Designing a nanobody against a Pedobacter NTF2 fold protein

A lysine at the very end of the chain marks this site on the target, an NTF2 fold domain-containing protein from Pedobacter.

Target: MKKTALLSIMSITMLLLTSCQHSTEQKEWDVSQGYVPDSTTAVQIAQILFVRVYGEKVLEKKPFVATLKNGNVWVVEGTLKEQKGGVPHLEMQKSDGKIIYLIHGK

Starting nanobody: QVQLVESGGGLVQAGGSLRLSCAASGSTLTFINMGWYRQAPGKERELVAAIISAGSTYYADSVKGRFTISRDNAKNTVYLQMNSLKPEDTAVYYCNFEGYDGGVVIGEAEDYWGKGTPVTVSS

All structures and outcomes here are computed, not measured: they are a structure prediction model's educated guesses. Numbering is sequential along each chain. Mutations are always in the nanobody, and each design is compared with the parent sequence, the best so far.

1. Problem: What does Gly102 to Pro do in CDR3? Solution: It is expected to help and is kept. The starting nanobody has no reliable placement, whereas Pro102 rests against target Tyr101 and hydrogen-bonds to it through the backbone. Proline may steady the loop.

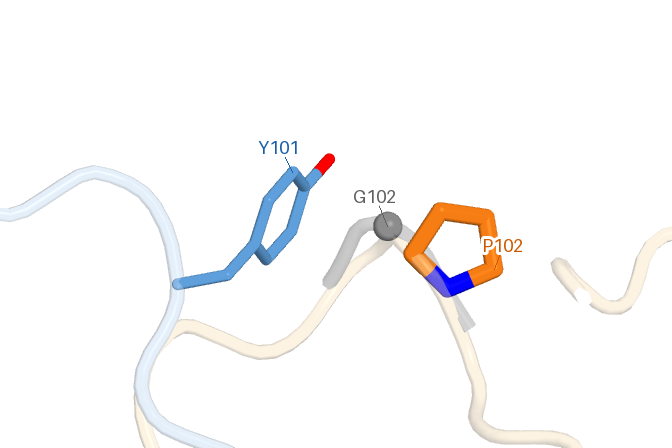
Gly102 to Pro near target Tyr101, with the old residue gray, the new orange and the target blue. Dashes in these pictures mark polar contacts in a single prediction; a bond that most other predictions lack is treated as absent in the text.

2. Problem: How do Phe31 to Tyr, Ser53 to Val and Tyr100 to Leu, one per CDR, fare? Solution: They give a poorer predicted binder and are dropped. In the parent sequence, Ser53 hydrogen-bonds to target Glu77, and binder Tyr100 lies against target Tyr101 and Ile103. The variant cannot be placed reliably, leaving the cause open.

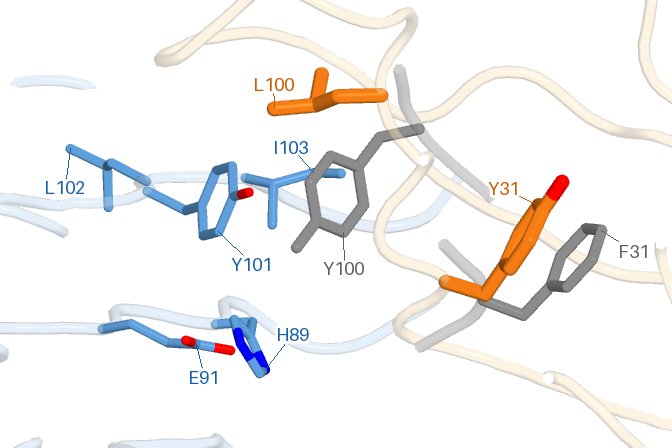
Tyr100 to Leu and Phe31 to Tyr near target His89, Tyr101 and Ile103.

3. Problem: What follows from Ile52 to Leu and Tyr58 to Ile in CDR2? Solution: The pair is computed to be favorable and is kept. Leu52 retains target Glu77 and Leu80 and adds Val87, while binder Ile58 still covers target Leu80, Lys81 and Glu82. A closer hydrophobic fit may be responsible.

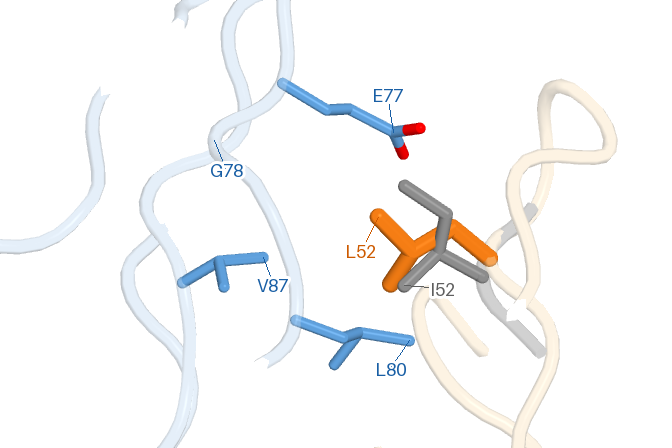
Ile52 to Leu near target Glu77, Leu80 and Val87.

4. Problem: What about Ile32 to Ser, Ile58 to Asn and Glu98 to Gln, across the three CDRs? Solution: They are expected to hurt greatly and are discarded. The old residues touch target His89, the Leu80 loop and Gly105, respectively. With the replacements, no dependable complex emerges.

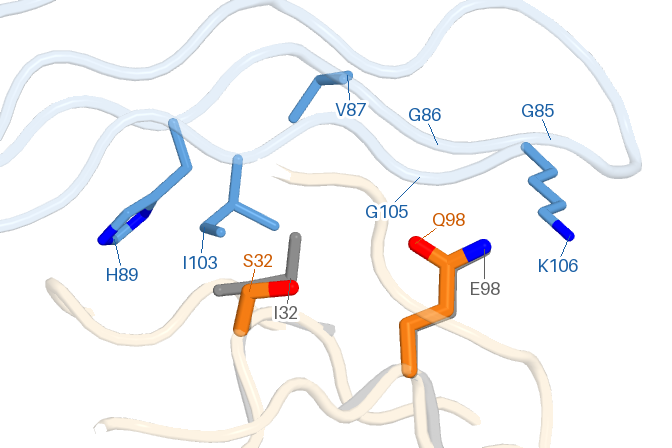
Glu98 to Gln and Ile32 to Ser near target His89, Gly105 and Lys106.

5. Problem: How does Glu110 to Pro affect CDR3? Solution: It is computed to be unfavorable, so glutamate stays. A salt bridge with target Lys106 gives way to a faint touch, suggesting that the charge pairing is useful.

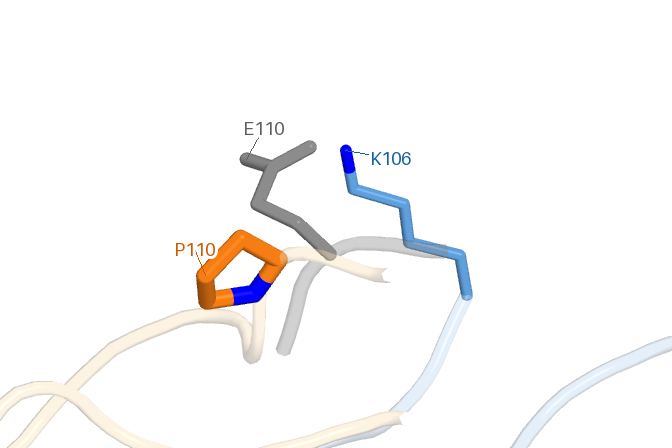
Glu110 to Pro near target Lys106.

6. Problem: What do Ile32 to Ser and Ile58 to Asn do by themselves? Solution: They make a much poorer predicted binder, and both isoleucines stay. Ser32 only grazes target His89. Binder Asn58 hydrogen-bonds to the backbone of target Leu80 but loses Lys81 and Glu82. The new bond apparently cannot replace the lost packing.

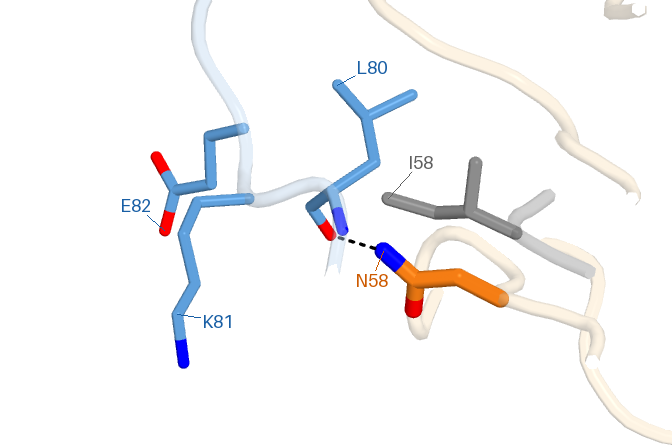
Ile58 to Asn near target Leu80, Lys81 and Glu82.

7. Problem: How do Val105 to Ile and Gly107 to Asp fare in CDR3? Solution: They are expected to hurt badly and are dropped. Backbone hydrogen bonds to target Tyr54, Leu102 and His104 persist, so the contacts do not explain the result.

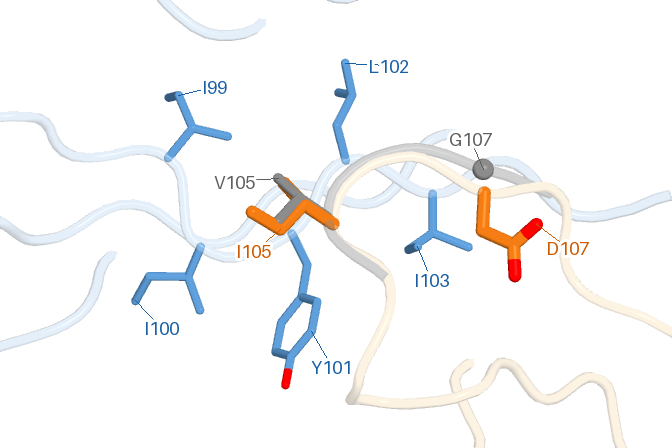
Gly107 to Asp and Val105 to Ile along target Ile99 through Ile103.

8. Problem: What comes of Ser53 to Trp with Gly107 to Asn? Solution: The pair is computed to be strongly unfavorable and is discarded. Trp53 reaches target Lys69 and Val75, bonding to Glu77 through its own backbone. Binder Asn107 keeps glycine's bonds and adds target Ile103. Both designs replacing Gly107 suffer, hinting that glycine's backbone freedom matters, though neither isolates it.

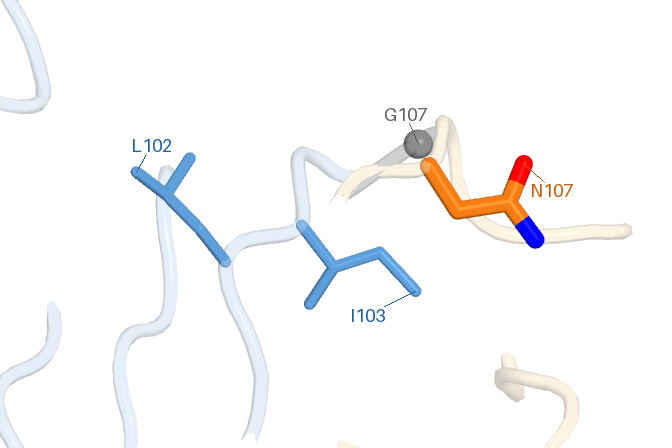
Gly107 to Asn near target Leu102 and Ile103.

9. Problem: What about Ser53 to Glu, Tyr100 to Ala and Ile106 to Val? Solution: This is a better predicted binder and becomes the parent sequence. Glu53 gains a salt bridge with target Lys69 and a hydrogen bond to His89, despite the nearby negative Glu77 and Glu91. Binder Ala100 keeps target Ile103 but loses Tyr101, and binder Val106 touches target Val53 as well as Leu102. Credit cannot be divided.

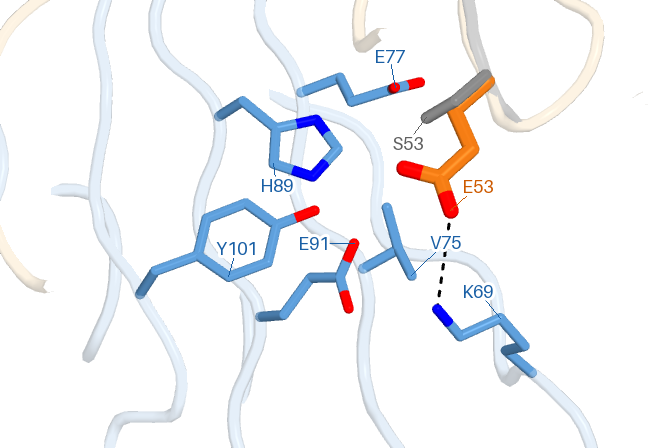
Ser53 to Glu near target Lys69, Glu77, His89 and Glu91.

10. Problem: What happens with Ala100 to Tyr and Glu108 to Asp? Solution: They are expected to hurt greatly and are dropped. Tyr100 regains target Tyr101 and binder Asp108 meets target Lys106, but binder Glu53 loses its hydrogen bonds to target Glu77 and His89. The bulky ring may shift neighboring loops.

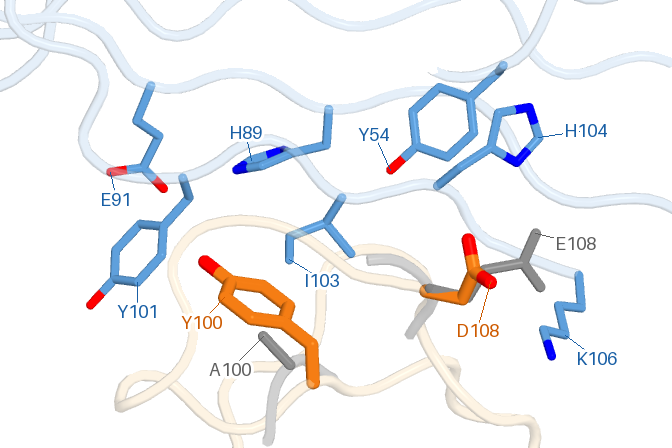
Glu108 to Asp and Ala100 to Tyr near target Tyr101, Ile103 and Lys106.

11. Problem: How do Tyr59 to Lys in CDR2 and Ala100 to Asp fare? Solution: The result is a much poorer predicted binder, set aside without a reliable placement. Tyr59 only brushes target Glu82, while binder Ala100 sits against target Ile103, a nonpolar neighbor that probably suits a charge poorly.

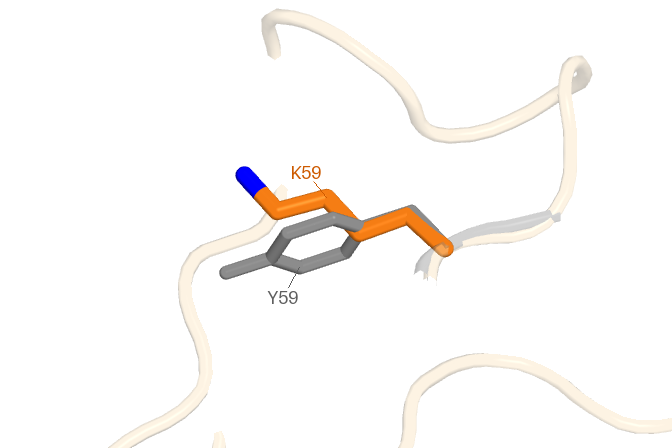
Tyr59 to Lys, with the variant laid onto the earlier design's pose.

12. Problem: What do Asn33 to Leu in CDR1 and Glu53 to Val do? Solution: Together they are expected to help and are kept. Leu33 settles against target Leu80, which asparagine hardly reaches. Binder Val53 gives up the bonds to target Lys69 and His89 but still touches His89 and keeps its backbone bond to Glu77. Added packing and less charge repulsion could both contribute.

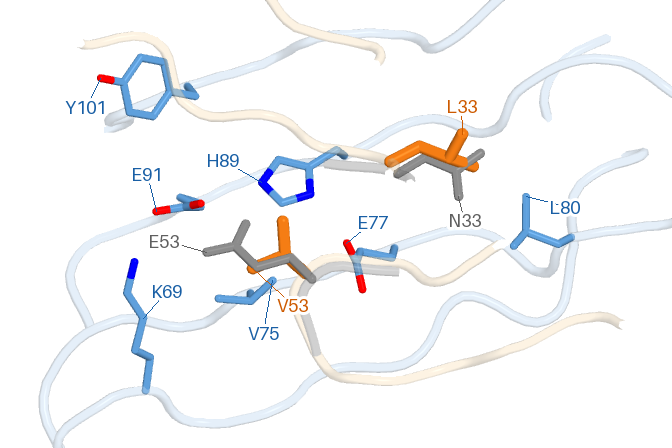
Glu53 to Val and Asn33 to Leu near target Glu77, Leu80 and His89.

13. Problem: What follows from Leu52 to Ile, Ile58 to Val and Asp111 to Thr? Solution: They are computed to be unfavorable and are dropped. Both CDR2 positions keep their partners, but in CDR3, Thr111 nearly loses aspartate's contact with target Lys106. Weaker charge attraction is one possible reason.

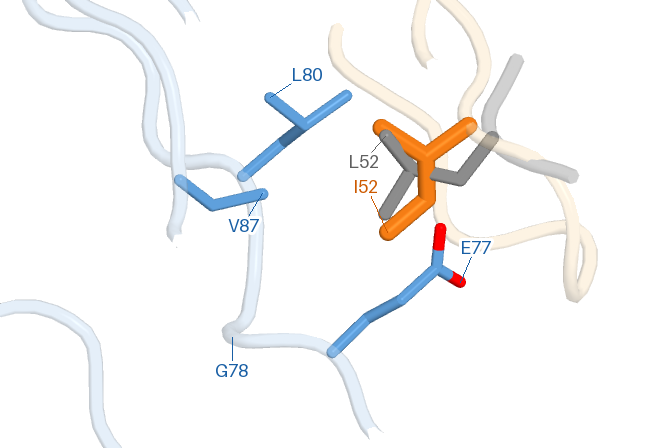
Leu52 to Ile near target Glu77, Leu80 and Val87.

14. Problem: What does Leu52 to Tyr do alone? Solution: It is expected to hurt severely, so leucine stays. Leucine nestles among target Glu77, Leu80 and Val87, whereas tyrosine yields no trustworthy complex. Its ring is probably too large.

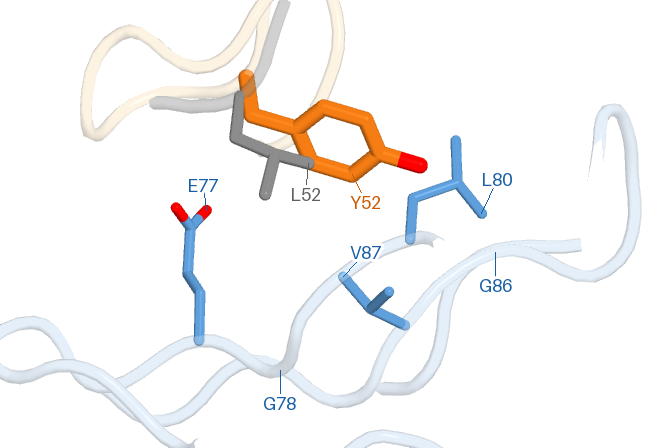
Leu52 to Tyr near target Glu77, Leu80 and Val87.

15. Problem: What about Leu33 to Val, Val106 to Phe and Ala109 to Tyr? Solution: They give a far poorer predicted binder and are discarded. The old residues meet target Leu80, Leu102 and His104, respectively, and the variant's placement is uncertain. Two new rings may crowd CDR3 against the target strand.

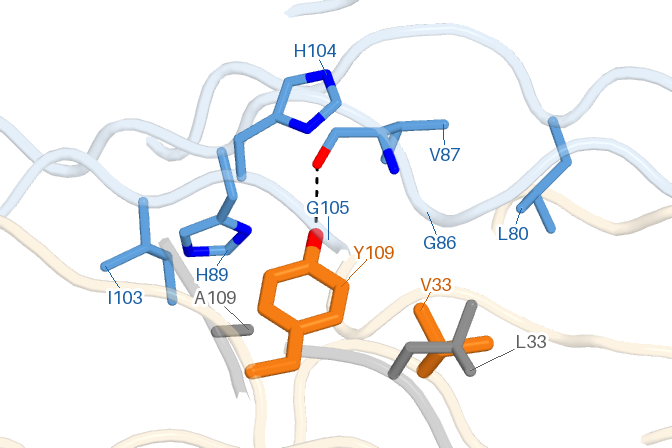
Ala109 to Tyr and Leu33 to Val near target Leu80, Val87 and His104.

16. Problem: How do Leu52 to Trp and Ser56 to Thr fare in CDR2? Solution: They are computed to be very unfavorable and are dropped. Trp52 keeps leucine's partners, and Thr56 has no steady contact. Binder Leu33, Val53 and Ala54 lose contacts with target Leu80, Glu77 and Thr67, respectively, as though tryptophan props the interface open.

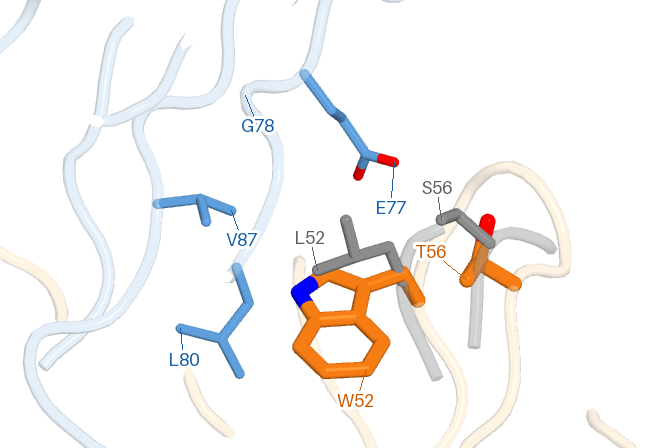
Leu52 to Trp and Ser56 to Thr near target Glu77, Leu80 and Val87.

17. Problem: What comes of Thr30 to Leu in CDR1 with Leu52 to Val? Solution: They are expected to hurt, and the parent sequence stands. Leu30 gains packing against target Tyr101, but binder Val52 loses target Val87, suggesting that valine is too short.

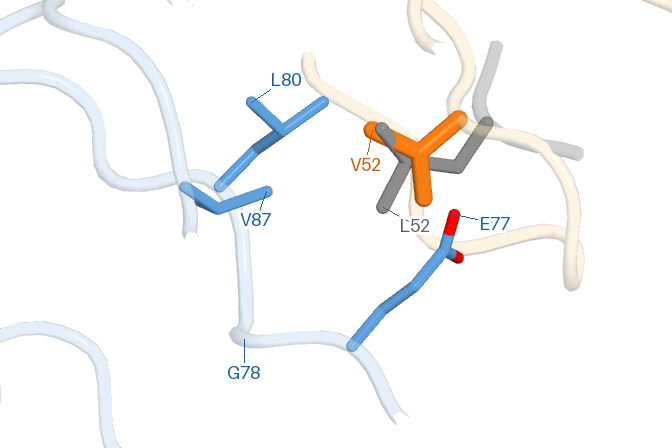
Leu52 to Val near target Glu77, Leu80 and Val87.

Design 12 is the best overall and a far better predicted binder than the start. It carries Leu33, Leu52, Val53, Ile58, Ala100, Pro102 and Val106.

Final nanobody: QVQLVESGGGLVQAGGSLRLSCAASGSTLTFILMGWYRQAPGKERELVAAILVAGSTIYADSVKGRFTISRDNAKNTVYLQMNSLKPEDTAVYYCNFEGADPGVVVGEAEDYWGKGTPVTVSS

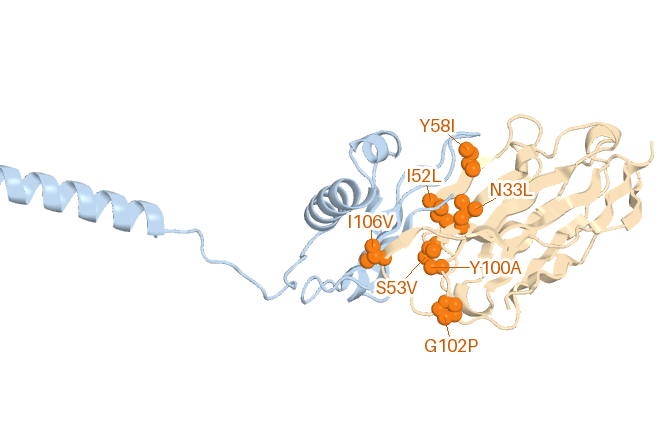
The final complex, with the target pale blue, the binder pale orange and changed side chains as orange spheres.

Against this target, the predictions favor medium-sized aliphatic side chains at binder positions 33, 52 and 58, gathered around target Leu80, with leucine preferred at 52. Binder Ile32 and Val53 cover target His89, and a small Ala100 meets target Ile103. Pro102 is favored too, perhaps for loop shape.

The backbone of binder Val105, Gly107 and Ala109 pairs with target Leu102 and His104, and acidic residues at binder positions 98, 110 and 111 appear to suit target Lys106. The predictions argue against aromatic rings at binder position 52 and proline at 110. Less certainly, since these mutations come in combinations, they also disfavor polar residues at 32 and 58, bulk or charge at 100, and larger side chains along the paired stretch of CDR3.